# Nanobody design against a Pseudoalteromonas HPt domain-containing protein

Target, an HPt domain-containing protein from Pseudoalteromonas: MIDKKVFAQLSYDVGEELALQLLSVYVTESREQIKELAISDSLDAIQYLAHILKSNSSSFGACLLAQKCELIEMTAKHHDIKLCELTPLIEKATTLAEQAFSDAIKLIVSKQANHS

Starting nanobody, numbered sequentially along the chain: QVQLVESGGGLVQAGDSLRLSCAASGRTSGLKAAGWFRQALGKEREFVAVISLSDGSTYYTDSVKGRFTISRDNAKNTVYLQMNSLKPEDTAVYYCARSGQLLAIVMGNIDLIDYWGQGTQVTVSS

Predicted complex (target, then binder):
């Protein structure tokens, strides 16, 4: 889900039109990153992807996804961790991501219909 | 791997124009975004402009809209920043950047930027 207070602050900071364009880019880029995260077999790649997803998700108000990605990033840094221990976290992140993307798309469509 | 070399900076008067260039060498596949940041003395580096190398979309910080234009020449692997109607407030070191992620540049996520140039000084006097 997209936290509407966080997205409203972004819209105030950069203007609503640009914020919606960037939210569309966020969905596109983050969907690719989630797919890469889900198939990764490298702790370094998982750490990198989780970091990206955390940072961008925080900026757009996908706060639950950002929190899960922070946990994935921190867990992947642990030198004793095995890839199989990350699997349930990555599966949860995928679920949270699709919920956030669905909400983001609804927001974009709603605002475009009002401004056309 | 990838090296970015800026050129075109200098000392000019308010109202003048400059064109910055950022030539990339090396294997740049997967670097889908190119942009410019600037850092004035005593301030944090800030986003200026970005171009998507995938579809040509451009985004600018508000203070440069209408005055600056980012463009690309794919054959030369070069990105340009045309700076018109320069103001003393535009004085800064300008850095070019390349990233696999457009949002990394627009949102100023320094840690996610894959390659940086060394910077070129732009000084605008009154």
């Amino acid at each position: 889900m997209i936290d509407k207070k966080v997205f409203a602050q972004l819209s105030y900071d950069v203007g609503e039109e640009l914020a919606l364009q960037l939210l569309s880019v966020y969905v596109t880029e983050s969907r690719e990153q989630i797919k890469e995260l889900a198939i990764s077999d490298s702790l370094d790649a998982i750490q990198y992807l989780a970091h990206i997803l955390k940072s961008n998700s925080s900026s757009f108000g996908a706060c639950l996804l950002a929190q899960k990605c922070e946990l994935i990033e921190m867990t992947a840094k642990h030198h004793d961790i095995k890839l199989c221990e990350l699997t349930p976290l990555i599966e949860k992140a995928t679920t949270l991501a699709e919920q956030a993307f669905s909400d983001a798309i609804k927001l974009i469509v709603s605002k475009q219909a009002n401004h056309s | 791997q990838v090296q970015l070399v800026e050129s075109g900076g200098g000392l000019v008067q308010a109202g003048d124009s400059l064109r910055l260039s950022c030539a990339a060498s090396g294997r740049t596949s997967g670097l889908k975004a190119a942009g410019w940041f600037r850092q004035a003395l005593g301030k944090e580096r800030e986003f200026v402009a970005v171009i998507s190398l995938s579809d040509g979309s451009t985004y600018y910080t508000d203070s440069v809209k209408g005055r600056f234009t980012i463009s690309r020449d794919n054959a030369k692997n070069t990105v340009y920043l045309q700076m018109n109607s320069l103001k003393p407030e535009d004085t800064a070191v300008y850095y070019c950047a390349r990233s696999g992620q457009l949002l990394a540049i627009v949102m100023g996520n320094i840690d996610l930027i894959d390659y940086w140039g060394q910077g070129t000084q732009v000084t605008v006097s009154s």

All structures and binding effects described here come from computation, not from experiment.

## Trial 1: Q101F and N109Y

In the binder's CDR3, Q101 lay against target I52, and N109 only grazed target S55. Predicted affinity increased, making this variant the running best.

F101 reached target E29, Q33 and Y48 as well as I52. Y109 rested against target S55 and N56, hydrogen-bonding to the S55 backbone and to N56 and S59. Binder L103 also gained a backbone hydrogen bond to target E29. The rings probably covered surface the smaller amides could not, though their contributions were not separated.

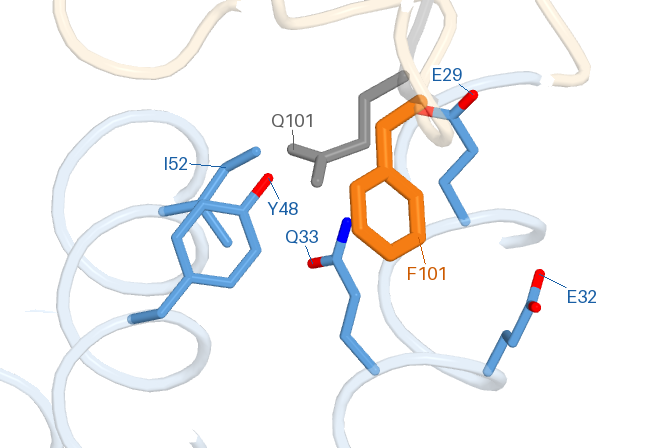
Q101F with target E29, E32, Q33, Y48 and I52, showing the old side chain in gray, the new in orange and target residues in blue. The close-ups each come from a single predicted structure, whose polar contacts are dashed; the text counts only contacts that most of the models share.

## Trial 2: D55S and S99A

Neither binder D55 (CDR2) nor S99 (CDR3) had a lasting target contact. The pair came out ahead in the prediction and was kept.

The new residues also stayed off the target. Elsewhere, binder D111 gained a hydrogen bond to target H51, binder Y59 traded target L22 for V25, and binder F101 lost target Q33. The benefit may have come indirectly, through loop positioning.

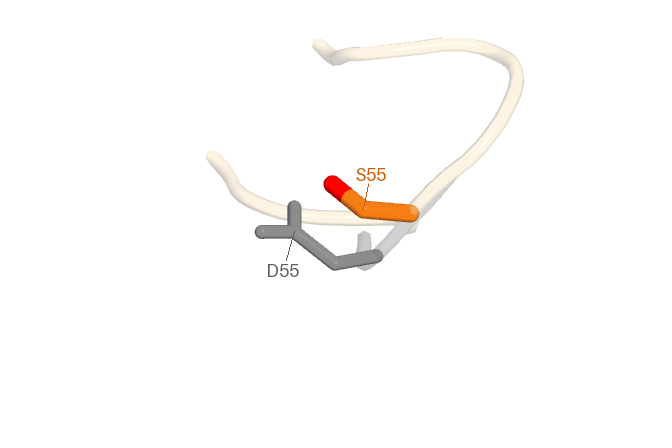
D55S, with no target residue near enough to draw.

## Trial 3: K32T and D111A

Binder K32 (CDR1) brushed target E36, while D111 (CDR3) hydrogen-bonded to target H51. The predicted effect was strongly negative, and the running best stood.

The variant could not be placed on the target with confidence, so its contacts were unknown. Losing either charged side chain could have been responsible.

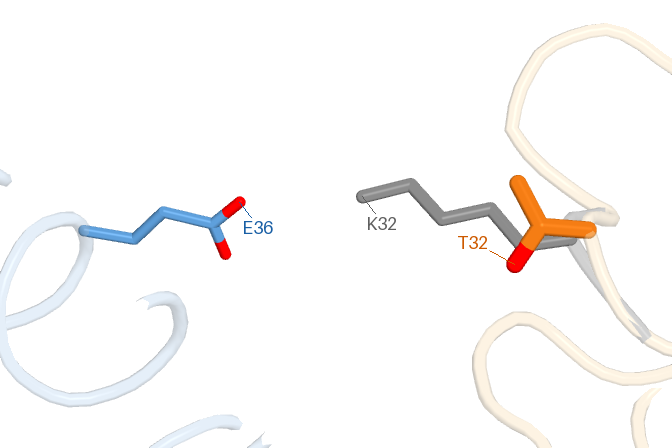
K32T laid onto the earlier design's pose, with target E36.

## Trial 4: S57N and Y109R

Binder S57 (CDR2) had no stable contact, whereas Y109 engaged target S55, N56 and S59. The variant underperformed badly in silico and was dropped.

N57 remained unengaged. R109 still touched target S55 and bonded to N56 and S59, but lost the S55 backbone bond and the packing against N56. Binder D111 and L112 lost target H51, and binder Y59 lost target L18. A flexible arginine may have supported the loop less well than a flat ring.

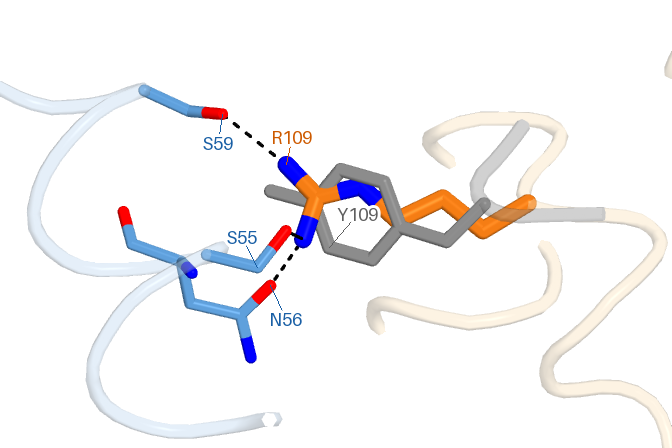
Y109R with target S55, N56 and S59.

## Trial 5: L102V and D114N

In CDR3, binder L102 touched target V25 and bonded through its backbone to E29; binder D114 skimmed target Y48. Together the mutations were expected to help, and both were carried forward.

V102 preserved the leucine's contacts, and N114 had no persistent partner, so contacts did not explain the gain. Removing a negative charge might have suited this acidic target.

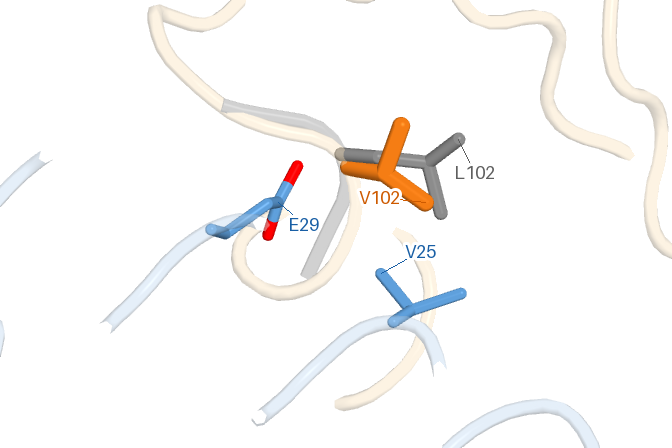
L102V with target V25 and E29.

## Trial 6: K32L

Binder K32 now made only marginal contact with target E32. Predicted affinity decreased sharply, so the lysine stayed.

L32 held no regular target contact. The penalty exceeded what so faint a contact would suggest, but lysine had formed a salt bridge with target E32 in the starting design. Its charge may have mattered near target E32 and E36, a reading also consistent with trial 3.

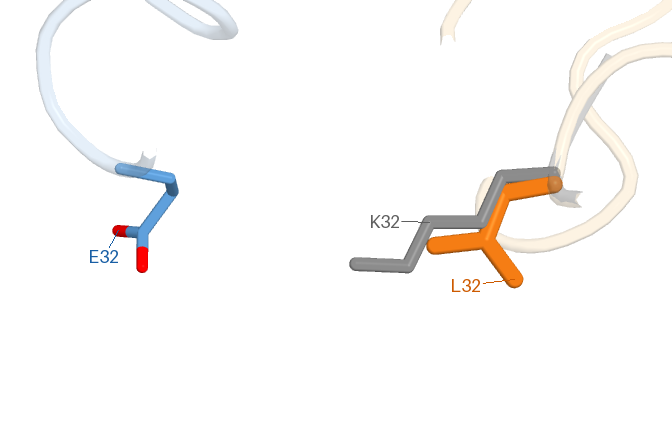
K32L with target E32.

## Trial 7: S57R and T58A

Binder S57 and T58, both in CDR2, lacked consistent target contacts. Predicted affinity was essentially unchanged, and the running best was retained.

R57 and A58 did not engage the target either. These positions seemed tolerant, and a positive charge away from the interface brought no evident benefit.

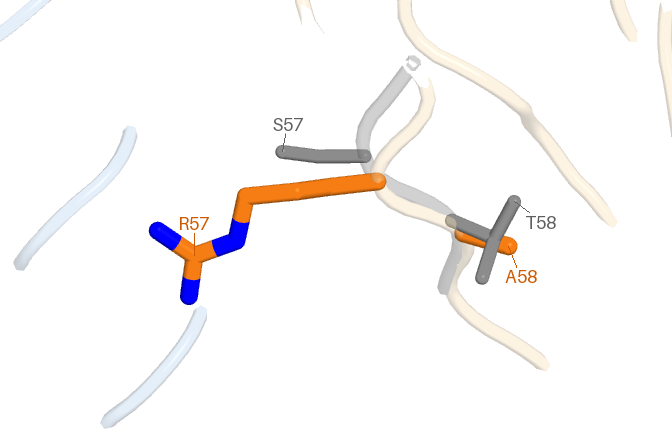
S57R and T58A, with no target residue within drawing range.

## Trial 8: F101Q and Y109N

These mutations restored the starting residues. Binder F101 had lain against target E29 and I52, and Y109 across target S55, N56 and S59. The reversion came out far behind in the prediction and was discarded.

Q101 kept both partners, but N109 managed only a hydrogen bond to target S55, and binder L112 lost target H51. This agreed with trial 1 and pointed toward the tyrosine, without isolating it.

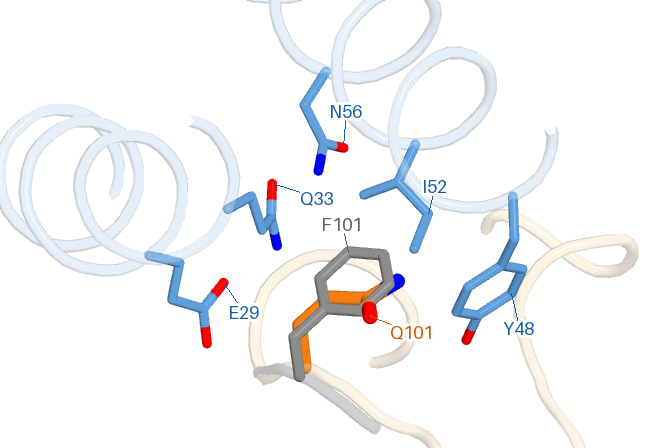
F101Q with target E29, Q33, Y48, I52 and N56.

## Trial 9: Y59T and L112V

Binder Y59 (CDR2) covered target L18, Q21 and V25, and L112 (CDR3) sat against target H51 and I52. The changes were expected to hurt and were not adopted.

T59 only grazed target L18, Q21 and L22, while V112 reached I52 alone. Binder M107 also lost target F60. Both replacements were probably too short to fill their sites.

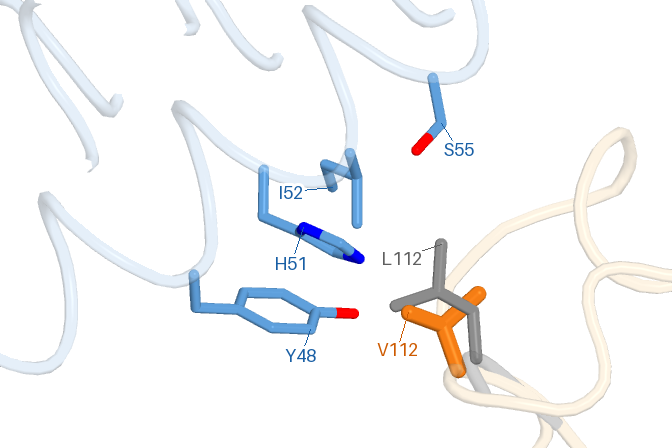
L112V with target Y48, H51, I52 and S55.

## Trial 10: V106A

Binder V106, in CDR3, rested on target L22. The alanine variant outperformed the running best in silico and replaced it.

A106 still touched target L22, while binder Y59 lost target L18. No new contact accounted for the gain; a methyl group may simply have fitted this spot with less crowding.

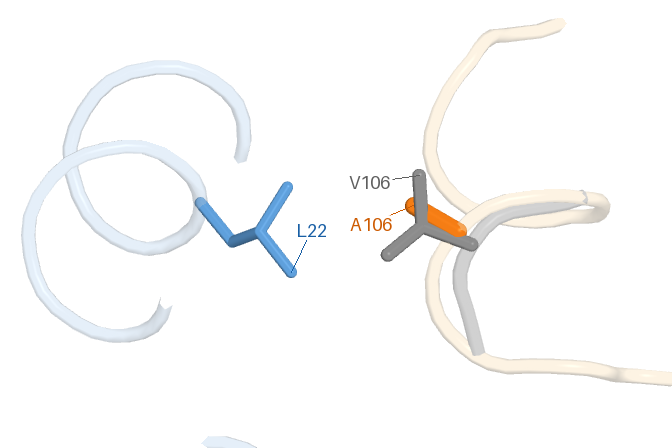
V106A with target L22.

## Trial 11: V102A and D111Y

Binder V102 touched target V25 and bonded through its backbone to E29, and D111 bonded to target H51. Predicted affinity decreased steeply, and neither mutation was kept.

A102 retained the backbone bond but lost target V25. Y111 lay against target H51 instead of bonding to it, and hydrogen-bonded to target S55. Binder A106 lost target L22. Those new contacts apparently could not offset the lost packing, the lost aspartate, or both.

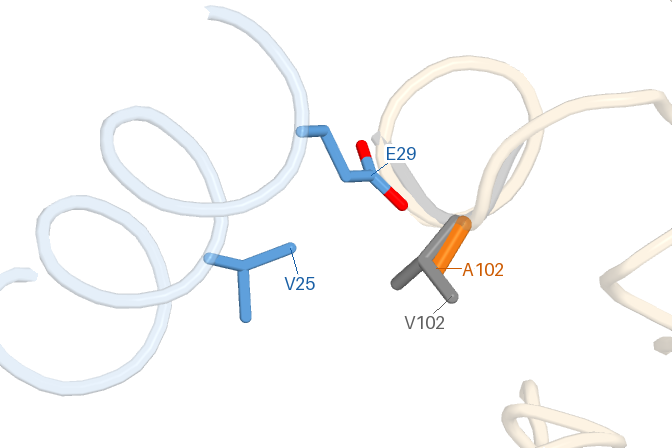
V102A with target V25 and E29.

## Trial 12: L103F

Binder L103, in CDR3, nestled among target L22, V25, Y26, N56 and F60, with a backbone bond to E29. The mutation was expected to hurt considerably, and leucine remained.

F103 kept the bond and target Y26 and N56, but exchanged L22, V25 and F60 for packing against E29 and I52. Binder V102 gained packing with target E29. However, binder M107 lost target F60, Y109 its bond to target N56, and L112 target H51. The ring was probably too bulky for this largely hydrophobic pocket and displaced its neighbors.

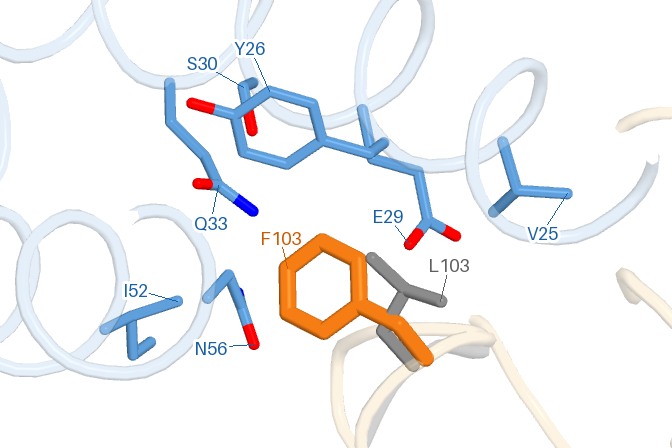
L103F with target V25, Y26, E29, S30, Q33, I52 and N56.

## Trial 13: F101N and M107R

In CDR3, binder F101 contacted target E29 and I52, and M107 contacted target L10 and F60. The variant fell far behind in the prediction and was set aside.

N101 lost target I52. R107 kept target L10 and bonded to S59 but left F60, while binder Y109 lost its bonds to target N56 and the S55 backbone. Polar groups likely suited these nonpolar partners poorly.

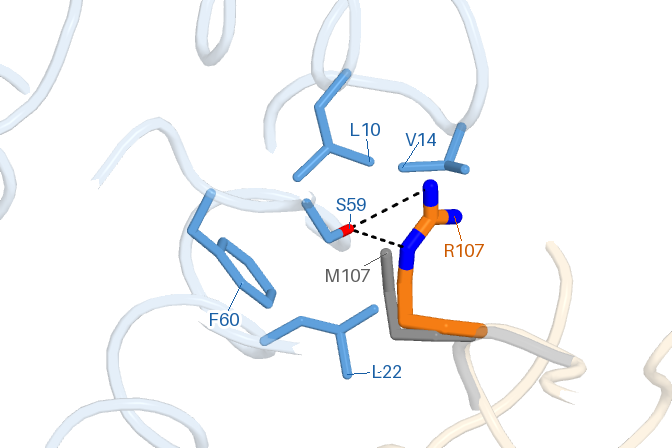
M107R with target L10, V14, L22, S59 and F60.

## Trial 14: L103V

Binder L103 filled the pocket lined by target L22, V25, Y26, N56 and F60. With valine the predicted effect was negative, leaving the running best in place.

V103 retained target V25, F60 and the backbone bond to E29, but not L22, Y26 or N56. Binder Y109 lost its bond to target N56. Valine seemed to underfill a pocket that phenylalanine had overfilled.

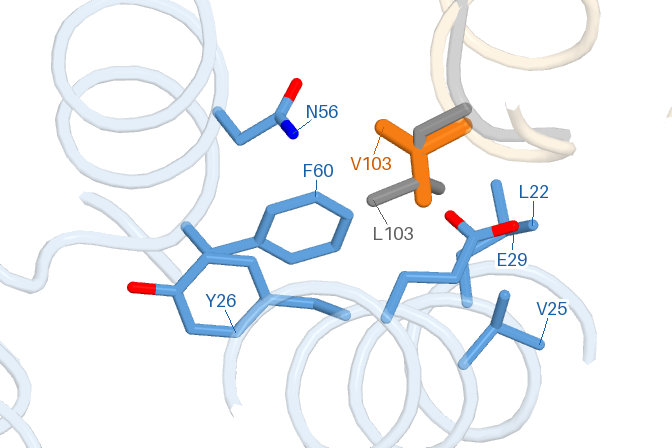
L103V with target L22, V25, Y26, E29, N56 and F60.

## Trial 15: M107N and Y109H

Binder M107 spanned target L10 and F60, and Y109 engaged target S55, N56 and S59. The pair underperformed in silico and was not retained.

N107 reached only target F60. H109 still touched target S55 and bonded to N56 and S59, but lost the S55 backbone bond and N56 packing. Binder L112 lost target H51. Both replacements may have lacked reach.

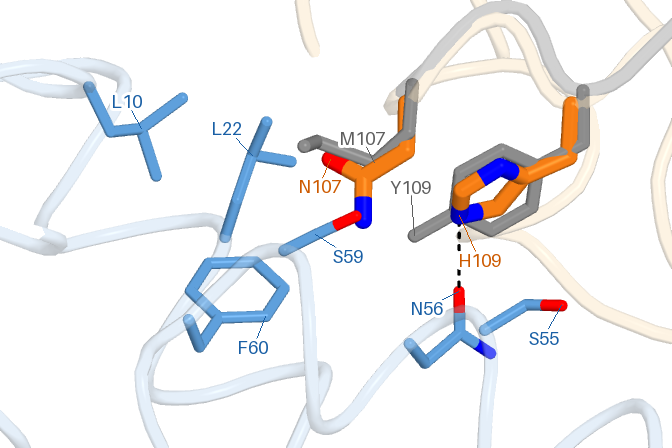
Y109H and M107N with target L10, L22, S55, N56, S59 and F60.

## Trial 16: Y109L and L112S

Binder Y109 bonded to target S55, N56 and S59, while L112 leaned on target H51 and I52. Predicted affinity decreased, so the running best held.

L109, with no polar side-chain group, merely touched target S55. S112 kept target I52 but lost H51, as valine had. Either loss could have contributed.

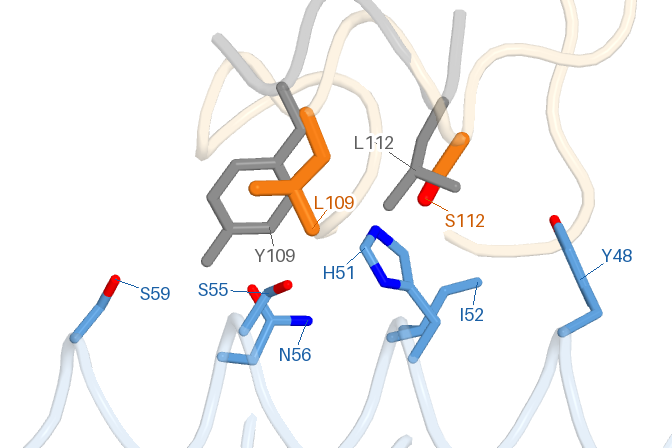
Y109L and L112S with target Y48, H51, I52, S55, N56 and S59.

## The final design

The best design came from trial 10 and carried D55S, S99A, Q101F, L102V, V106A, N109Y and D114N. It came out far ahead of the start in the prediction, with a confidently modelled interface.

Final sequence: QVQLVESGGGLVQAGDSLRLSCAASGRTSGLKAAGWFRQALGKEREFVAVISLSSGSTYYTDSVKGRFTISRDNAKNTVYLQMNSLKPEDTAVYYCARAGFVLAIAMGYIDLINYWGQGTQVTVSS

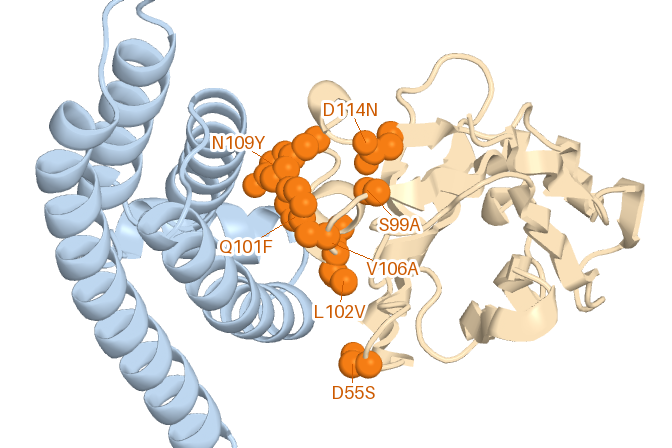
The final complex, with the target pale blue, the binder pale orange and side chains differing from the start as orange spheres.

## What the target wants from a binder

The predictions favored a closely fitted CDR3 against the target's helices. Single mutations gave the firmest evidence: leucine at binder 103 for the pocket of target L22, V25, Y26, N56 and F60, alanine over valine at binder 106 beside target L22, and lysine at binder 32 near target E32.

Paired mutations supported tyrosine at binder 109, offering both a ring and hydrogen bonding to target S55, N56 and S59. They also favored nonpolar side chains at binder 101 (phenylalanine, for target I52), 102 (valine, for V25), 107 (methionine, for L10 and F60) and 112 (leucine, for H51 and I52). Binder D111 bonded to target H51, and the backbone at 102 and 103 to target E29. Outside CDR3, binder Y59 covered target Q21, L22 and V25, and the untested framework residue K65 formed a salt bridge with target E17.

The predictions argued against resizing binder L103, removing the charge of K32 or D111, replacing Y109, shortening Y59 or L112, and placing polar groups at 101 or 107.